# Binder substitutions at the helical face of a mycobacterial anti-sigma factor

The starting design is a 67-residue helical minibinder set against an anti-sigma regulatory factor (Ser/Thr protein kinase) from Mycobacteriaceae.

Target: MIDSMPPAEVANAERFERFGLDADAEAVARVRQDFAGWLKRFFDLDSVRCSDLVLAINEALANSAEFAYVLADSPGTIDIEATHLADEQKLIVFISDRGTWRTPQTDPAPRTRGRGIPLMETLSDDYAIEKSADGTRVRMEWHGVGRT

Starting binder: SREIIVDRIILLIRQVDPDLTEEEAEEIKKYSPSQLYDYYIDLLKEHGIDPRRDLRFQFVVELIDQL

Here is the predicted structure of the unmutated complex.
């Protein structure tokens, strides 16, 4: 599957950017694969760390695609941007949407809701989430990430 | 490697079933790709999640396809 990338998309040793992704399964799968390729190309990460990063960003992407635009009248979008701070050996990823992560209005099975530790928090070295009227922004951070 | 992929699938299973025991996880590690697929679908249904709409399931399918 070959797609023509917009001029604004970036994937170099310092930045990975995908803005205005459709909040759907195809876009999530594509960006997940692109991100994994970016990691392997530029950073000294073993297979376990690469897998952790991909899994963590997938959780954020899935939340935005599945829950952010449940009540929206039109398709939503997702932004992902990552920065490598070489002096600090740090990788910072932001994933943003403009919706509201909807939880069930009636929760007939509370024991099935919110059960386990979020993978984003478990698999990253630092995690934060900002929820506002303008959307949701997730920040994840990994330390000890060197260039190849 | 197969071991890393299966470990990631177990992590995703624990997101749906945080009470999964180590003994159960060891048994699941022996499953064929077809058994992993069926197991995960049944698990989602048991927890009220529609497998056809779950993007985490799509990632699980991608992982299984690498086995």
């Amino acid at each position: 599957m070959i797609d023509s990338m917009p001029p604004a998309e970036v994937a170099n040793a310092e930045r990975f950017e995908r803005f205005g992704l459709d909040a759907d399964a195809e876009a999530v799968a594509r960006v997940r694969q692109d991100f994994a390729g970016w990691l392997k190309r530029f950073f000294d990460l073993d297979s376990v760390r690469c897998s952790d990063l991909v899994l963590a960003i997938n959780e954020a992407l899935a939340n935005s695609a599945e829950f952010a635009y449940v009540l929206a009248d039109s398709p939503g979008t997702i932004d992902i941007e990552a920065t490598h701070l070489a002096d600090e050996q740090k990788l910072i990823v932001f994933i943003s949407d403009r919706g509201t992560w909807r939880t069930p209005q009636t929760d007939p099975a509370p024991r099935t809701r919110g059960r386990g530790i979020p993978l984003m928090e478990t698999l990253s070295d630092d995690y934060a989430i900002e929820k506002s009227a303008d959307g949701t922004r997730v920040r994840m951070e990994w330390h000890g990430v060197g260039r190849t | 490697s197969r071991e890393i992929i299966v470990d990631r699938i177990i992590l995703l299973i624990r997101q749906v079933d945080p009470d999964l025991t180590e003994e159960e996880a060891e048994e699941i590690k022996k499953y064929s790709p077809s058994q992993l697929y069926d197991y995960y679908i049944d698990l989602l249904k048991e927890h009220g999640i529609d497998p056809r709409r779950d993007l985490r399931f799509q990632f699980v399918v991608e992982l299984i396809d690498q086995l």

Two binder helices make most of the contact. Helix 1 lies along the target's Val48, Ser51, Asp52 and Leu55. Helix 4 runs from the target's Glu66 and Ala25 toward its Arg32, combining nonpolar packing with salt bridges.

All structures and binding outcomes here are computed; none is measured. Each design is built on the current lead, the best so far, and its substitutions are kept only if it improves on that lead.

## 1. Asp54 to Ser

The binder's Asp54 sits in the loop before helix 4, close to the target's likewise negative Glu66. If Ser is introduced here, binding is predicted to improve. Ser54 only grazes Glu66, so relief of charge repulsion is the likely benefit. This design becomes the current lead.

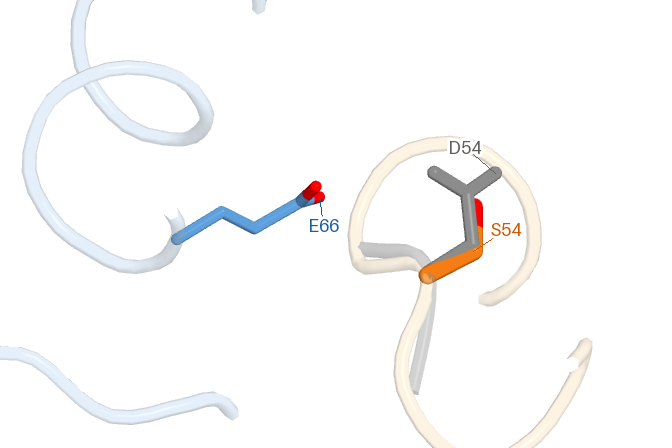
Asp54 to Ser beside target Glu66, with the old side chain gray, the new one orange and target residues blue. Throughout, dashed lines are the polar contacts of just the one model drawn; the discussion ignores those that don't recur across predictions.

## 2. Ile4 to His

Ile4, in binder helix 1, rests on the target's Ser47 and Val48. The predicted effect of His on affinity is strongly detrimental. His4 keeps Val48 and hydrogen-bonds to target Asp52, but binder Arg8 and Leu11 lose contacts. In this setting, the new bond may come at the expense of the helix's seating.

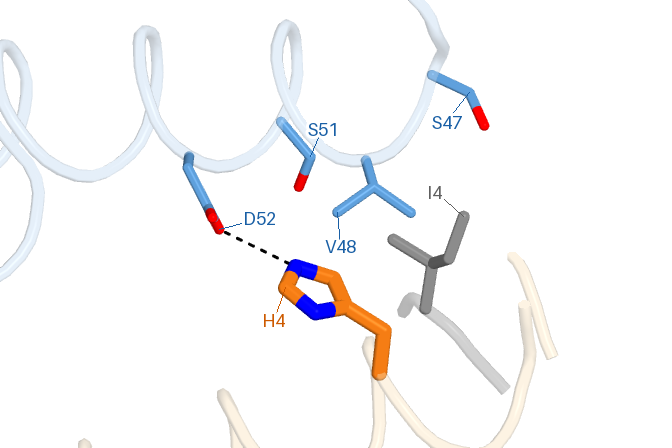
Ile4 to His, with target Ser47, Val48, Ser51 and Asp52.

## 3. Leu55 to Ile, Gln58 to Thr and Leu63 to Trp

In binder helix 4, Leu55 nestles among target Ala25, Val28, Ala62 and Glu66, Gln58 hydrogen-bonds to the Ala25 backbone, and Leu63 makes no lasting contact. Applied to the current lead, these substitutions strongly disfavor binding in the model. Ile55 keeps the old contacts and Trp63 reaches target Leu55, but Thr58 only brushes target Arg32, and binder Arg8 loses its hold on Val48 and Ser51. No single substitution can be blamed.

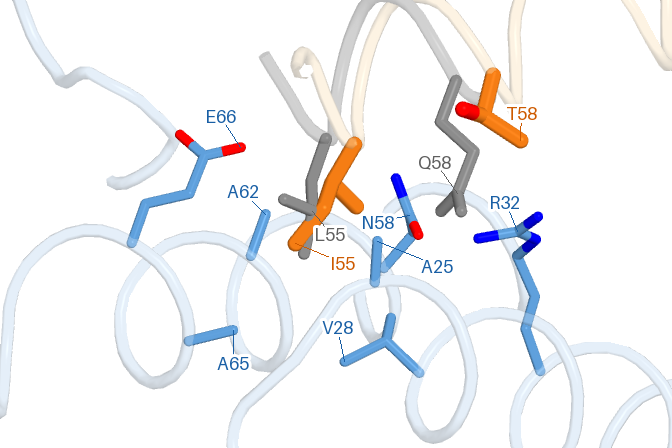
Leu55 to Ile and Gln58 to Thr, with target Ala25, Val28, Arg32, Ala62 and Glu66.

## 4. Glu62 to Asp

Glu62, in binder helix 4, forms a salt bridge with target Arg32. With Asp in its place, the complex is predicted to form much less readily. The bridge survives, but binder Gln58 loses its hydrogen bond to Ala25. The shorter side chain may reach Arg32 only by straining the fit.

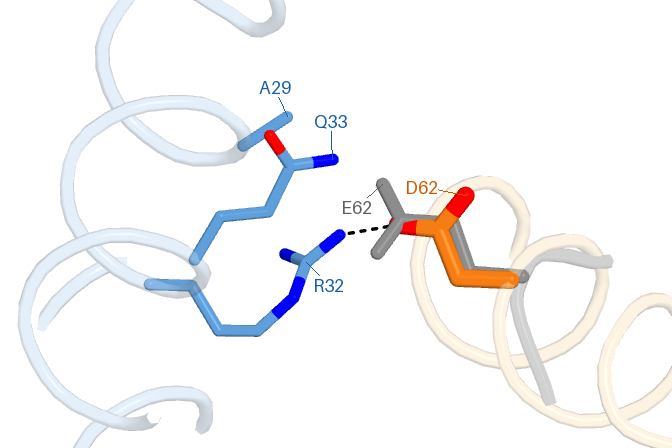
Glu62 to Asp, with target Ala29, Arg32 and Gln33.

## 5. Leu55 to Asn

The binder's Leu55 occupies the largely nonpolar patch around target Ala25, Val28 and Ala62. What Asn produces here is much weaker predicted binding. It adds hydrogen bonds to the Ala25 backbone and to Glu66, yet these probably fail to repay the cost of stripping water from an amide and giving up a hydrophobic side chain.

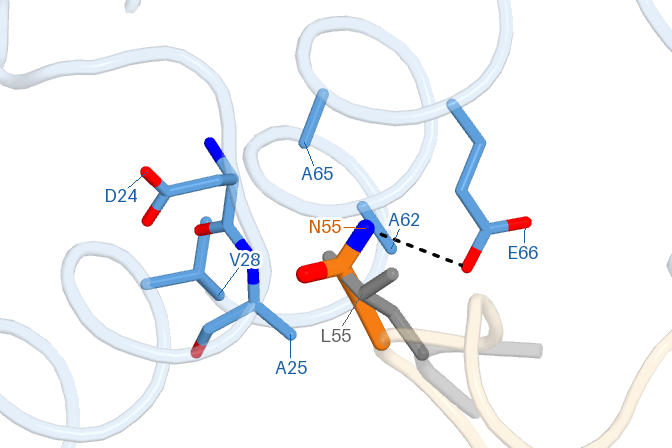
Leu55 to Asn, with target Ala25, Val28, Ala62 and Glu66.

## 6. Leu11 to Tyr

Leu11, in binder helix 1, touches the target's Leu55 and Leu119. If Tyr is introduced, binding is expected to weaken sharply. The ring retains both contacts and adds target Leu123, while binder Gln58 loses its bond to Ala25. The contacts do not readily explain the loss, though a bulky ring with a polar tip may fit poorly among leucines.

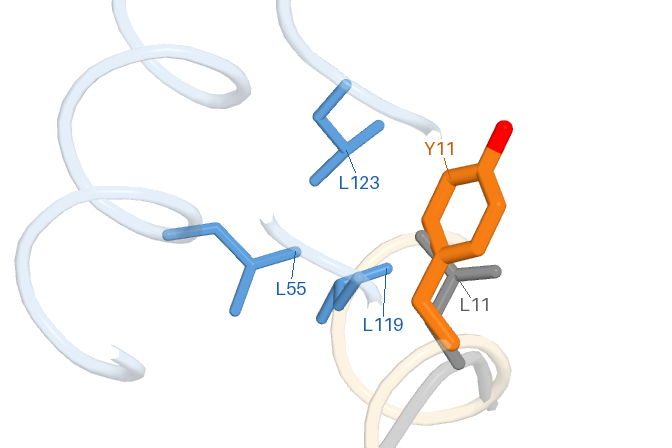
Leu11 to Tyr, with target Leu55, Leu119 and Leu123.

## 7. Arg14 to Thr and Glu62 to Ser

The binder's Arg14, in helix 1, has no stable partner on the target, whereas Glu62 pairs with Arg32. The pair's computed effect on affinity is detrimental. Thr14 is also unengaged, and Ser62 hardly reaches Arg32. The lost salt bridge is a plausible cause, although the two substitutions are not separated.

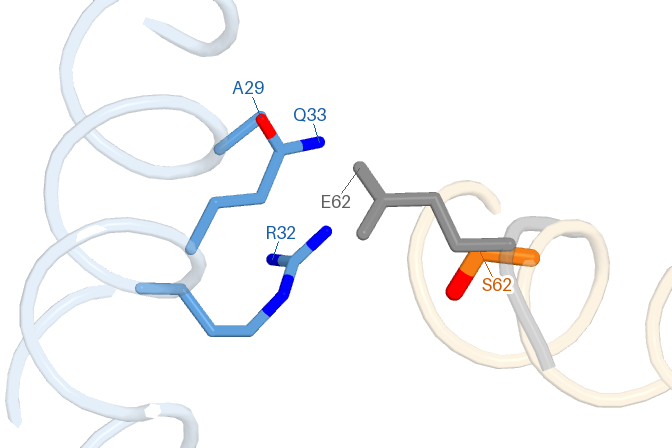
Glu62 to Ser, with target Ala29, Arg32 and Gln33.

## 8. Leu55 to Ile, Gln58 to Thr and Phe59 to Leu

Binder Leu55 and Gln58 both contact target Ala25, while Phe59 lies against target Arg32, Val54, Leu55 and Asn58. Applied together, the substitutions are predicted to favor binding, and all three enter the current lead.

Ile55 adds target Ala65, Thr58 rests on Ala29 and hydrogen-bonds to Arg32, and Leu59 keeps all its predecessor's partners except Val54. Binder Glu62 also gains target Gln33. This design differs from design 3 only in having Leu at both 59 and 63, which suggests that less bulk lets helix 4 settle better.

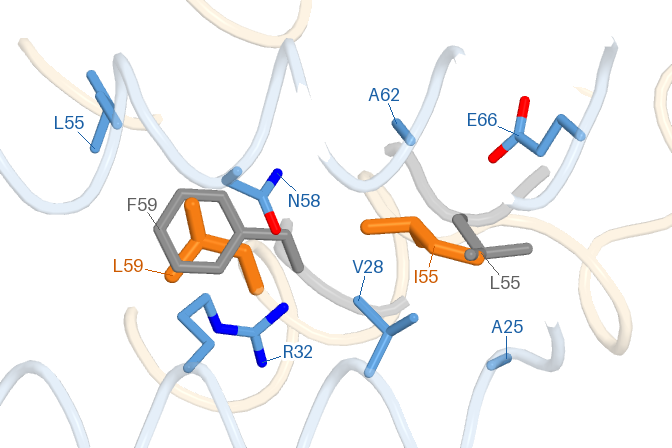
Leu55 to Ile and Phe59 to Leu, with target Ala25, Val28, Arg32, Leu55 and Asn58.

## 9. Ile4 to His

In the current lead, binder Ile4 touches target Val48. Upon substitution with His, the complex is predicted to form far less readily. His4 again bonds to Asp52, and binder Arg56 gains contacts, but Leu11 comes away from target Leu55. That loss alone is an uncertain explanation for so large a drop.

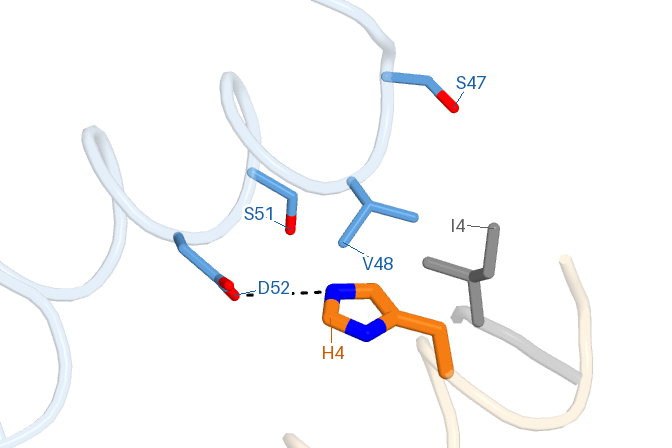
Ile4 to His, with target Ser47, Val48, Ser51 and Asp52.

## 10. Leu11 to Phe, Asp19 to Leu and Leu59 to Phe

Binder Leu11 and Leu59 both lean on target Leu55, and the loop residue Asp19 has no consistent contact in this lead. The three substitutions yield much weaker predicted binding. The binder cannot be placed reliably, so its new contacts are unknown. Two added rings might crowd target Leu55, but that is conjecture.

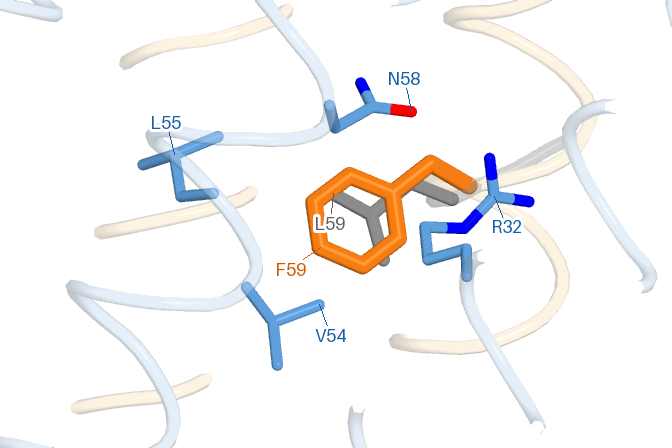
Leu59 to Phe, with target Arg32, Val54, Leu55 and Asn58.

## 11. Leu59 to Asp

The binder's Leu59 sits against target Arg32, Leu55 and Asn58. If Asp is introduced, modelled binding weakens greatly. Asp59 forms a salt bridge with Arg32 and a hydrogen bond with Asn58, but the binder shifts, and helix 1 loses contacts with Ser51 and Leu55. This site appears to need nonpolar packing more than charge pairing.

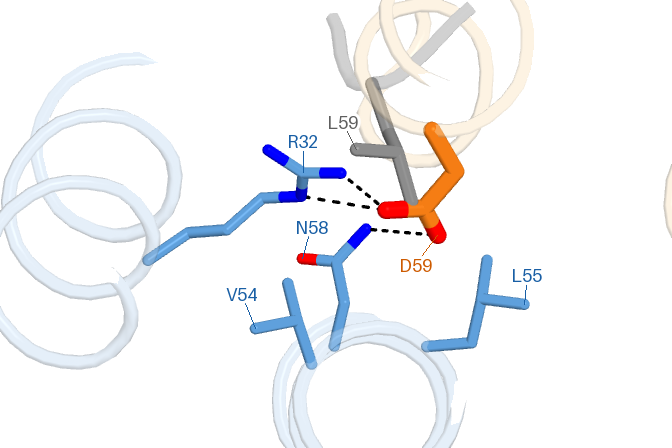
Leu59 to Asp, with target Arg32, Val54, Leu55 and Asn58.

## 12. Arg53 to Lys and Leu63 to Trp

The binder's loop residue Arg53 skims target Ala25 and Glu66, and Leu63 has no persistent contact. Their joint replacement is predicted to benefit affinity, and both substitutions join the current lead. Lys53 remains peripheral, while Trp63 lies against target Leu55. That added packing is the likelier source of the gain, though it is not isolated. Trp63 may fit better beside Leu59 than beside the Phe59 of design 3.

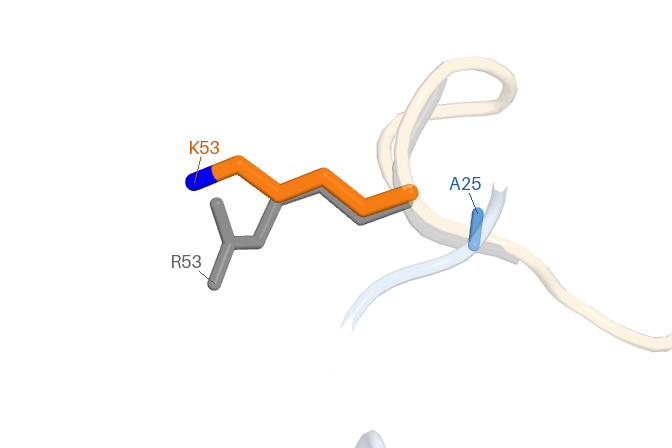
Arg53 to Lys, with target Ala25.

## 13. Arg8 to Gln

Arg8, in binder helix 1, hydrogen-bonds to target Ser51 and forms a salt bridge with Asp52. Applied to the current lead, Gln is expected to disfavor binding. It still touches Ser51 and hydrogen-bonds to Asp52, but a neutral amide is probably a poorer partner for that carboxylate.

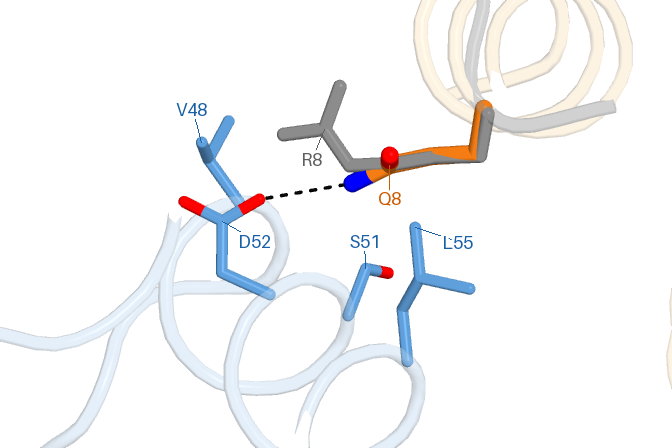
Arg8 to Gln, with target Val48, Ser51, Asp52 and Leu55.

## 14. Thr58 to Gly

Binder Thr58 touches target Ala29 and hydrogen-bonds to Arg32. With Gly there, the complex is predicted to form about as readily. Only a glancing contact with Arg32 remains, suggesting that the threonine's interactions add little. Thr58 stays in the lead.

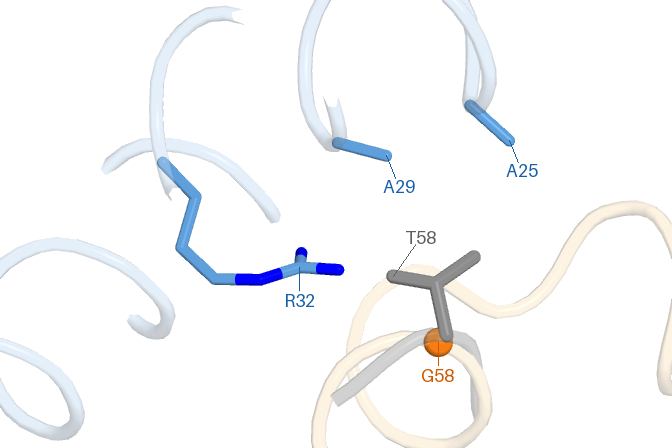
Thr58 to Gly, with target Ala25, Ala29 and Arg32.

## 15. Asp19 to Val

In this lead, the binder's Asp19 forms a salt bridge with target Arg115. What Val produces is essentially unaltered predicted binding. It makes no regular contact, so the bridge, which comes and goes between leads, seems dispensable. Asp19 is retained.

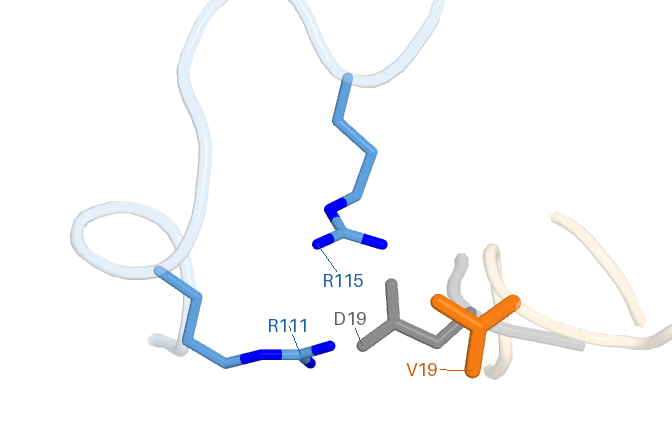
Asp19 to Val, with target Arg111 and Arg115.

## 16. Asp38 to Asn and Thr58 to Gln

Asp38, in binder helix 3, has no steady partner on the target, while Thr58 meets Ala29 and Arg32. If both substitutions are introduced, binding is predicted to weaken. Asn38 remains unengaged. Gln58 bonds to Arg32 and the Ala25 backbone, but binder Ile55 loses Ala65 and Leu11 loses target Leu55. The longer side chain may disturb the packing, although Asn38 could also contribute.

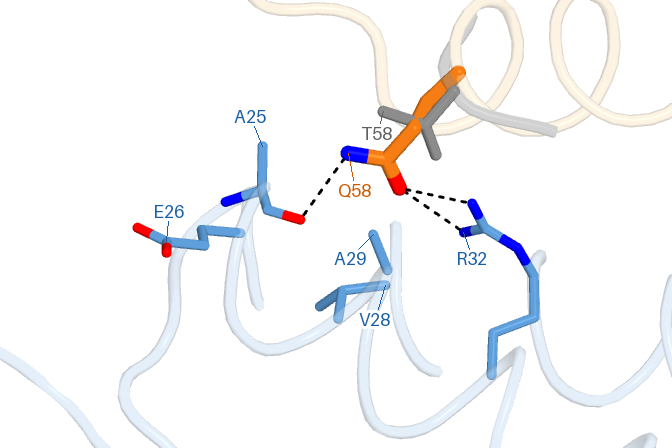
Thr58 to Gln, with target Ala25, Val28, Ala29 and Arg32.

## 17. Ile4 to His

Binder Ile4 still rests on target Val48, in a lead that now includes Lys53 and Trp63. The predicted effect of His on affinity is beneficial, and it is carried forward. His4 keeps Val48 and bonds to Asp52. Binder Arg8 trades Ser51 for target Leu55, and Gln15 hydrogen-bonds to target Glu59.

Leu11 loses target Leu55, just as in designs 2 and 9, so that loss cannot by itself explain their outcomes. Perhaps Trp63, covering the same leucine, now compensates.

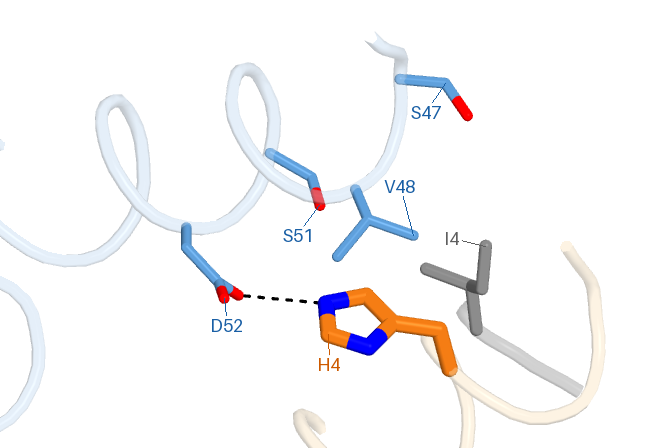
Ile4 to His, with target Ser47, Val48, Ser51 and Asp52.

## The resulting binder and what the target favors

Design 17 is the best overall, with a confidently modelled interface and far better predicted binding than the start. It carries His4, Lys53, Ser54, Ile55, Thr58, Leu59 and Trp63.

Final binder: SREHIVDRIILLIRQVDPDLTEEEAEEIKKYSPSQLYDYYIDLLKEHGIDPRKSIRFTLVVEWIDQL

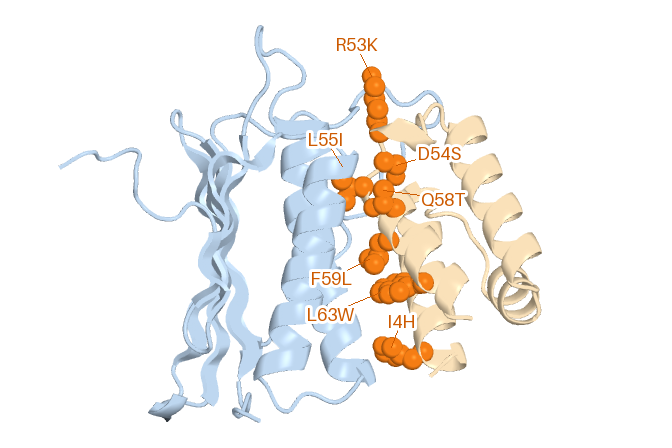
The final complex, with the target pale blue, the binder pale orange and side chains that differ from the start as orange spheres.

The predictions favor a nonpolar core on binder helix 4: Ile or Leu at 55 against target Ala25, Val28 and Ala62, and Leu at 59, with Trp63 alongside, against target Leu55. Around it they favor complementary charges, with binder Arg8 facing Asp52 and a full-length Glu62 facing Arg32. Binder Arg56 pairs with target Glu59 and Glu66 but is never varied.

Binder position 54 does better with neutral Ser than with Asp, and 58 accommodates small side chains. Position 19 tolerates losing its charge, while His4 helps only once Lys53 and Trp63 are present. The predictions discourage aromatic rings at 11, Asn at 55, Asp at 59 and shorter side chains at 62. On this surface, extra hydrogen bonds do not appear to make up for polar groups placed in the nonpolar core.